# Tuning a minibinder against Bacillus subtilis YqfT

The target is YqfT, an uncharacterized protein from Bacillus subtilis, or possibly one domain of it: MILFQRIILQRLNQATADDLLKYSKQYGISLTRSQAVEVANLLYGKNVNIFNESERMRLLKQVETITSKETAQTVNELFKQFTS

The starting design is a 75-residue, three-helix minibinder: SRKERRKRILENARKARKIVEKYPDNEEIIDALVRFFIIALLARLQPSAEEQLKALDKAMKKFLKDAEKIAKRLQ

The predicted pose of the binder on its target:
Amino acid sequence: MILFQRIILQRLNQATADDLLKYSKQYGISLTRSQAVEVANLLYGKNVNIFNESERMRLLKQVETITSKETAQTVNELFKQFTS
Amino acid sequence: SRKERRKRILENARKARKIVEKYPDNEEIIDALVRFFIIALLARLQPSAEEQLKALDKAMKKFLKDAEKIAKRLQ
């Protein structure tokens, strides 16, 4: 596992709903507290490895239950750019 | 078009990966990358595919710009 990958995974494992709300405001993304809690529950303490294809696809599918599938390919390819 | 926007996003991601690999333990770059990955996940919640891709495009451009600025200071 590449060094930056390990650090990223540690940070994602600690992501809270408040963190997500803060970042969404900084980037101008619409996000409700209910949504922030849902996404944070998929990350916090779950030890998700987004650089593992099986785990990444599962995470994207879980988020996708709220929205369309149309951009999942782009998001997946973005993560792959940072995978070994 | 959405196709062109996707192509631009991925092209910028390739550029950004090269910078990350050059400075793989730089805290500022890593902090920016964490924020970017979180925003990439949150973009999935936007109400349309167009808004999702616009959010990704904006976030990737910001990350690449930040990473390039940091890298310039480190060289």

The site is mostly helical. The binder's second helix lies across a hydrophobic surface that includes target residues I8, L20, I50, F51 and F79. Its first helix runs past target T74, L78 and Q81, and its third meets target Y27, I29 and T71.

All structures and outcomes here are computer predictions, not lab measurements. Each candidate makes one or more changes to the working design, the best binder so far.

Candidate 1. I30V shortens a second-helix isoleucine that rests against target F4 and I7. The calculation sees little difference, and I30 stays. Valine keeps I7 but loses F4, which binder L33 picks up, perhaps compensating.

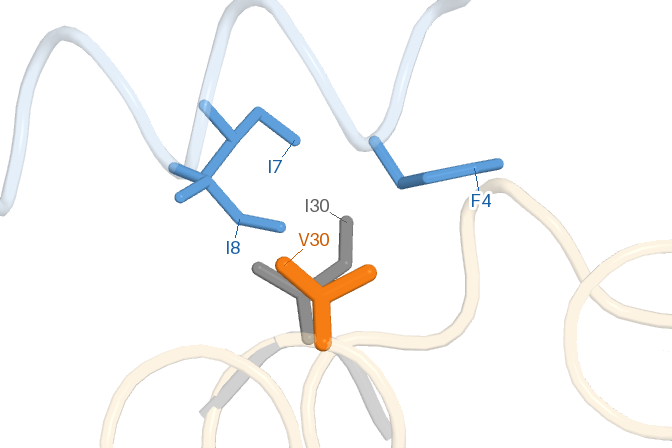
I30V beside target F4, I7 and I8, with the old side chain in gray, the new one in orange and target residues in blue. Throughout, dashed lines are the polar contacts of just the one model drawn; the description keeps to bonds found in a majority of the models.

Candidate 2. In R17K+R44M+Q46E, the original R17 touches target F4, Q81 and F82, R44 lies against target V63, A72 and V75 while pairing with E64, and Q46 hydrogen-bonds to the backbone of target S30. The trio outperforms in silico and becomes the working design. M44 gives up the salt bridge but reaches target L60, K17 loses F4, and E46 keeps the backbone bond. Methionine may suit that largely nonpolar patch better than arginine, though its share of the gain is not isolated.

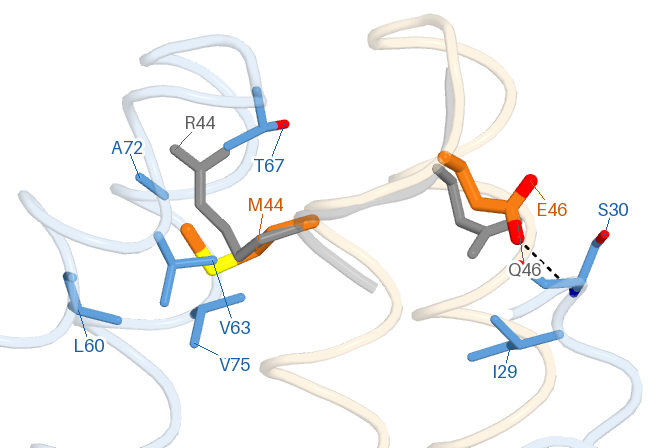
R44M and Q46E with target S30, L60, V63, A72 and V75.

Candidate 3. A49G removes a third-helix methyl group that only grazes target S68, E70 and T71. The computed result is level, so alanine remains. Glycine sits just as loosely near S68 and T71, suggesting that the methyl contributes little.

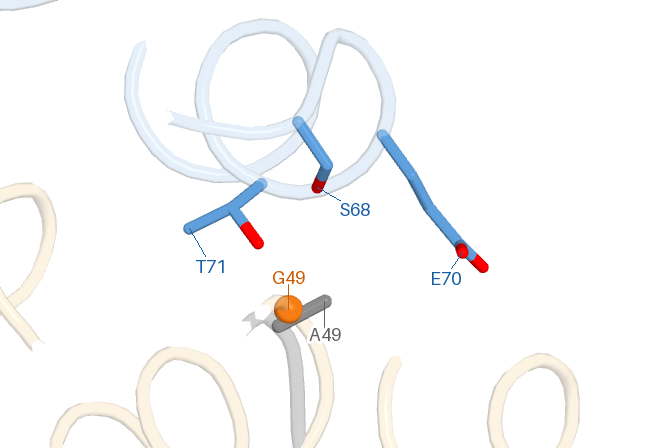
A49G near target S68, E70 and T71.

Candidate 4. L56I moves the branch point of a third-helix side chain that leans on target T74 and L78. It ties in silico and is not kept. Isoleucine merely brushes target T71, V75 and L78, so close packing here appears dispensable.

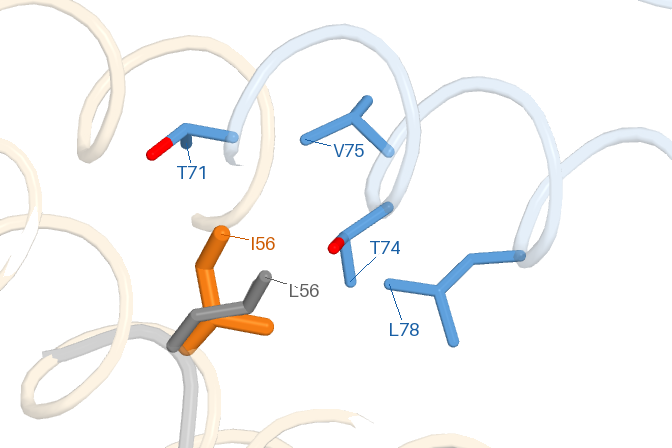
L56I with target T71, T74, V75 and L78.

Candidate 5. F37M replaces a second-helix ring nestled among target I8, I50, F51, F79 and F82. The calculation disfavors it, and F37 stays. Methionine reaches the same residues, so the list of partners does not explain the drop. A flexible chain may fit this aromatic pocket less snugly than a flat ring.

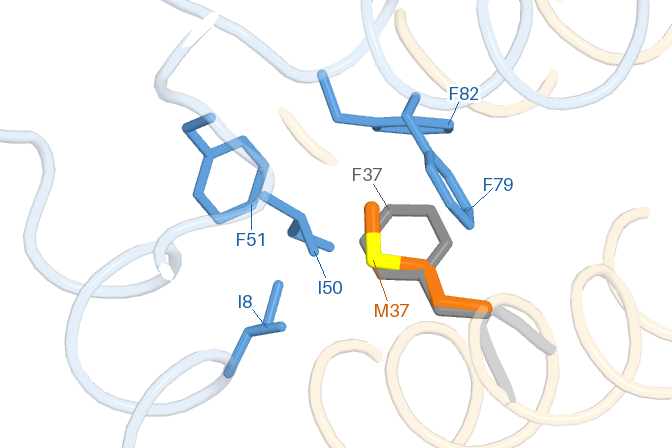
F37M among target I8, I50, F51, F79 and F82.

Candidate 6. F37L puts a branched aliphatic side chain in place of the same ring, in the same pocket. It underperforms in silico and is set aside. Leucine holds target I8 and F79 but loses I50, F51 and F82. Hydrophobicity alone seems not to replace phenylalanine.

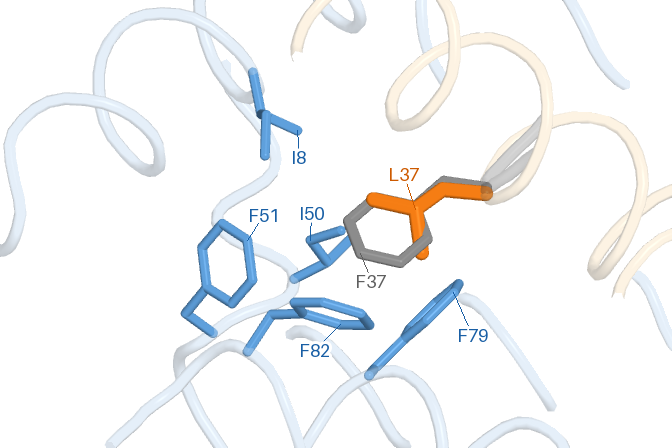
F37L among target I8, I50, F51, F79 and F82.

Candidate 7. L41I+L45K+K58R alters two second-helix leucines, L41 against target L43, L59 and F79 and L45 against target Q35 and I66, plus a third-helix lysine skimming target Y27. The calculation favors the set, and all three carry forward. K45 forms a salt bridge with target E38 and hydrogen bonds with V63 and T65. I41 settles against target L59 and V63, while R58 bonds to the backbone of target Y27. Lysine plausibly helps by combining a greasy stem with a charged tip, but the credit cannot be divided.

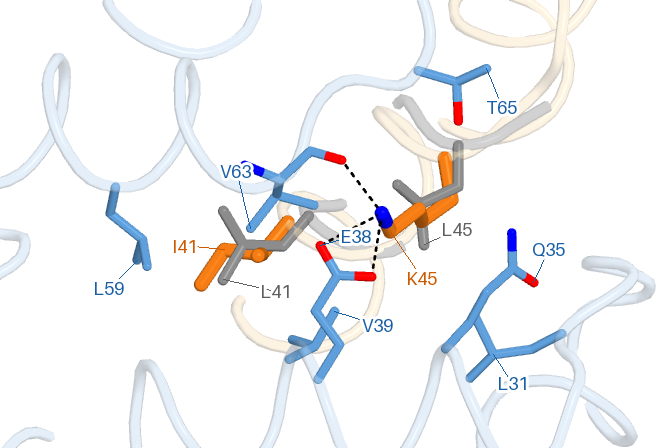
L45K and L41I with target L31, Q35, E38, L59, V63 and T65.

Candidate 8. R2H+D31Q+F37Q changes the salt-bridge partners of target E70 and R11, along with the pocket phenylalanine. The calculation rates it about even, and the working design stands. Both bridges become hydrogen bonds, and Q37 contacts only target I8 and F79. These contacts do not explain why glutamine is tolerated where leucine was not. The accompanying changes, or the newer working design, may mask a cost.

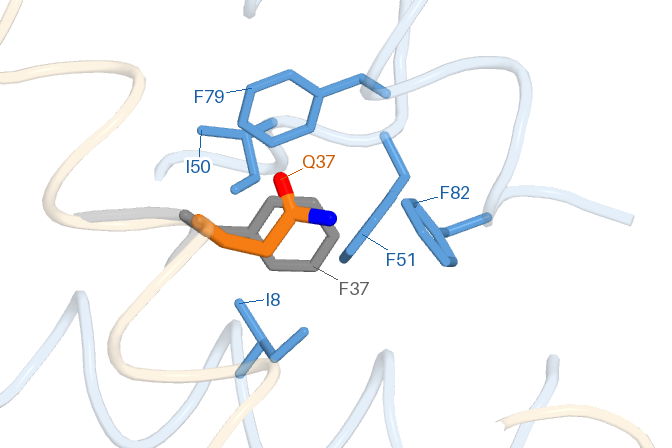
F37Q among target I8, I50, F51, F79 and F82.

Candidate 9. F37L+Q52R+K62R combines a pocket change with two on the third helix, where Q52 touches target I66 and hydrogen-bonds to T71, and K62 lies on target Y27. It underperforms by a wide margin in silico and is dropped. The binder shifts position, and its first helix loses links to target E70 and T74. L37 retains only target I8 and I50, R52 pairs with target E64, and R62 adds a bond to the backbone of target Q26. Leucine probably contributes, given candidate 6, and the arginines may encourage the shift.

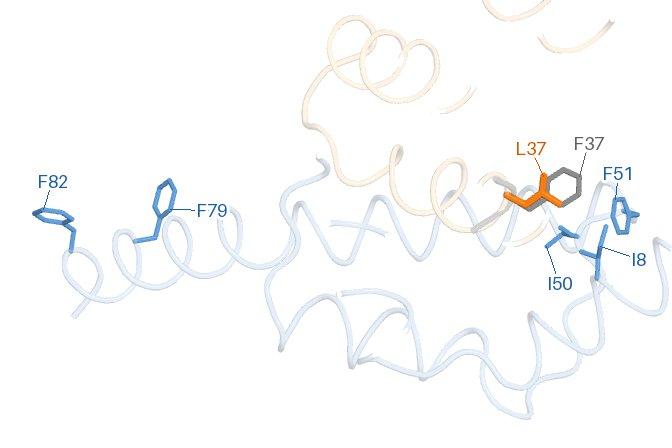
F37L with target I8, I50, F51, F79 and F82 around it.

Candidate 10. In R6A+E46N+R58W, the outgoing R6 bonds to target T74 and E77, loop residue E46 makes only glancing contacts, and R58 bonds to the backbone of target Y27. The set is disfavored by the calculation and discarded. A6 still touches T74 but makes neither polar link, while N46 and W58 hardly engage the target. Losing both arginines' interactions is a plausible cause.

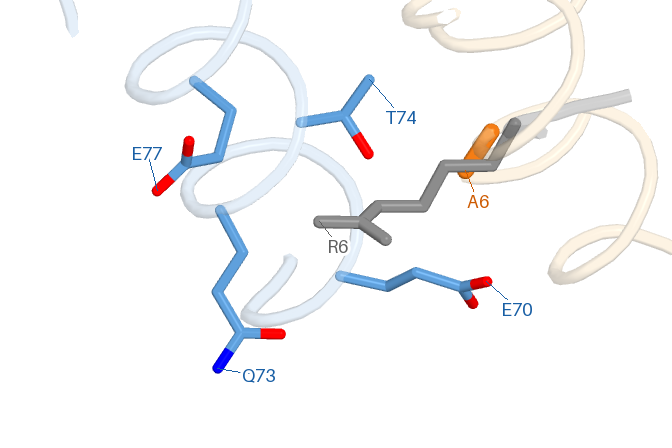
R6A beside target E70, Q73, T74 and E77.

Candidate 11. R6H alone replaces that first-helix arginine, with its hydrogen bond to target T74 and salt bridge to E77. The prediction hardly moves, and R6 is retained. Histidine hydrogen-bonds to both residues, which suggests that a polar partner can serve here without a full charge.

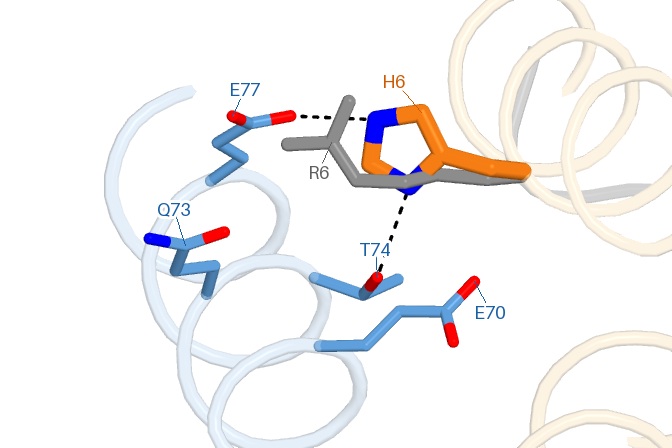
R6H beside target E70, Q73, T74 and E77.

Candidate 12. K17R+P47A+A49G restores arginine where lysine meets target Q81 and F82, and trims two residues lying loosely near target I66. The outcome is a draw in silico, so none is adopted. R17 adds a bond to the backbone of target S84, the G49 backbone bonds to target T71, and A47 stays peripheral. Extra hydrogen bonds at the rim may be worth little because water competes for them.

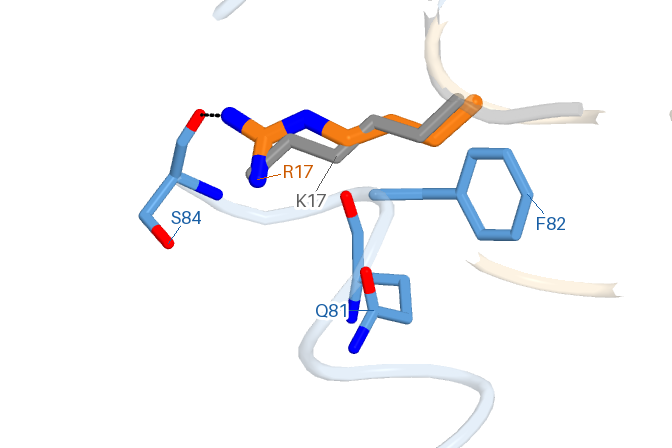
K17R with target Q81, F82 and S84.

Candidate 13. R14L+V20M+Q52M replaces an arginine grazing target Q81, a valine against target F4 and F82, and the glutamine that meets target I66 and T71. The calculation disfavors it, leaving the working design unchanged. L14 and M20 keep their predecessors' partners, whereas M52 loses I66 and the hydrogen bond to T71. That makes position 52 the likeliest cause, though it is not tested alone.

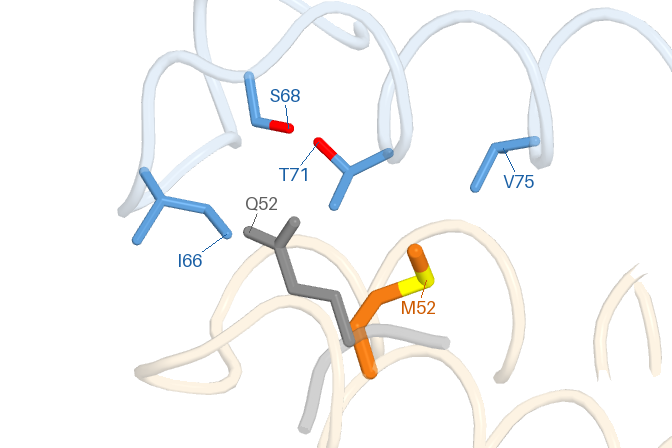
Q52M with target I66, S68, T71 and V75.

Candidate 14. In I9L+D31Q+L42W, I9 starts against target T74 and L78, D31 pairs with target R11, and L42 sits among target L20, L31 and V39. This candidate is strongly disfavored by the calculation and goes no further. W42 trades L20 for target Q35, L9 loses T74, and Q31 scarcely reaches R11. Since D31Q was tolerated in candidate 8, a tryptophan too bulky for its recess is a reasonable suspect.

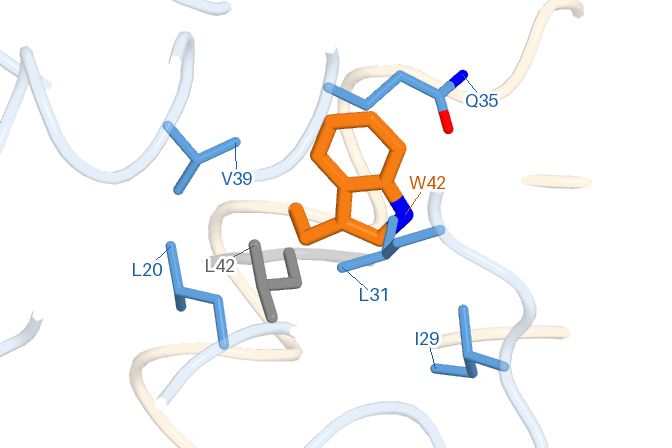
L42W among target L20, I29, L31, Q35 and V39.

Candidate 15. R35E+I41L+K45L reverses a charge lying on target Y23 and restores two starting leucines, where I41 touches target L59 and V63 and K45 bonds to target E38, V63 and T65. In silico it underperforms heavily and is rejected. E35 still meets Y23 and adds target Y27, and L41 regains its original partners, but L45 has only faint contacts. This supports a role for the lysine's polar network, although the other two changes may also cost something.

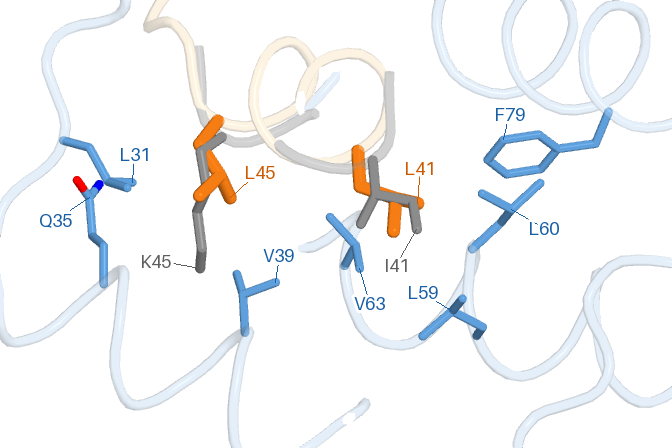
K45L and I41L with target L31, Q35, V39, L59, V63 and F79.

Candidate 16. A40L enlarges a second-helix alanine that only just reaches target V75. It outperforms the working design in silico and is kept. Leucine extends to target L78 and F79, while binder A16 and F36 gain contact with target F82 and binder K17 loses it. The gain belongs to this single change, probably because it fills spare room beside hydrophobic residues.

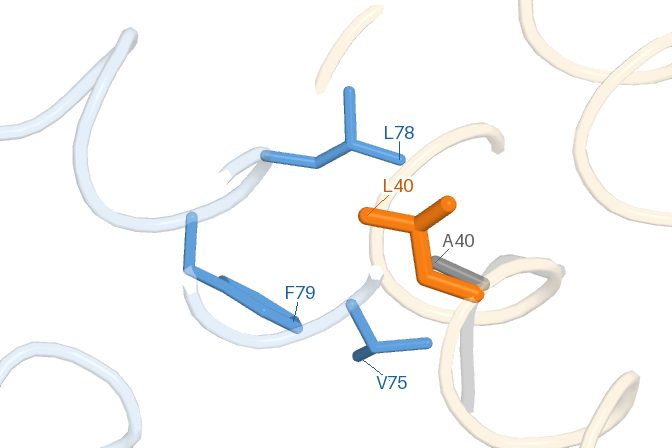
A40L with target V75, L78 and F79.

The best design overall is candidate 16, which carries R17K+A40L+L41I+R44M+L45K+Q46E+K58R. The calculation favors it over the start by a large margin and predicts its interface with confidence.

Its sequence is: SRKERRKRILENARKAKKIVEKYPDNEEIIDALVRFFIILILAMKEPSAEEQLKALDRAMKKFLKDAEKIAKRLQ

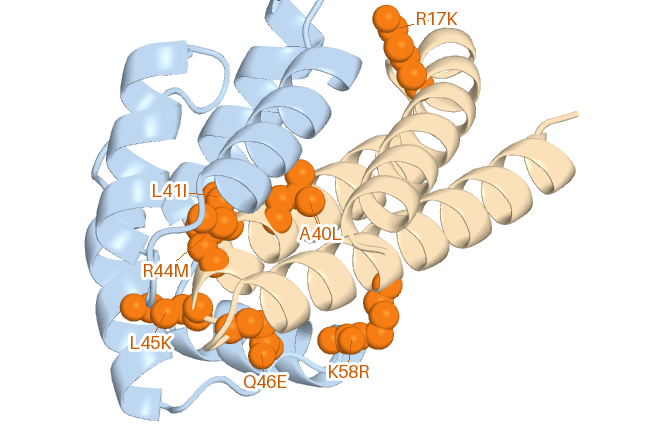
The whole final complex, with the target in pale blue, the binder in pale orange and side chains that differ from the start as orange spheres.

The predictions favor a binder whose second helix carries a closely fitted hydrophobic face. That means leucine at binder position 40 against target L78 and F79, and phenylalanine at 37 in the pocket around target I50 and F51. Leucine at 42 looks preferable to tryptophan. Toward the end of that helix, the favored combinations supply isoleucine at 41, methionine at 44 and a lysine at 45 that reaches target E38.

Around this core, the predictions lean toward polar side chains, mostly on evidence from grouped changes: arginine or histidine at binder position 6 for target T74 and E77, glutamine at 52 for target T71, and arginine at 58 for the backbone of target Y27. Binder positions 30, 49 and 56 tolerate conservative swaps. The predictions argue against methionine or leucine at 37 and, less directly, against extra bulk at 42 or nonpolar replacements that strip the hydrogen bonds from 6, 45, 52 and 58.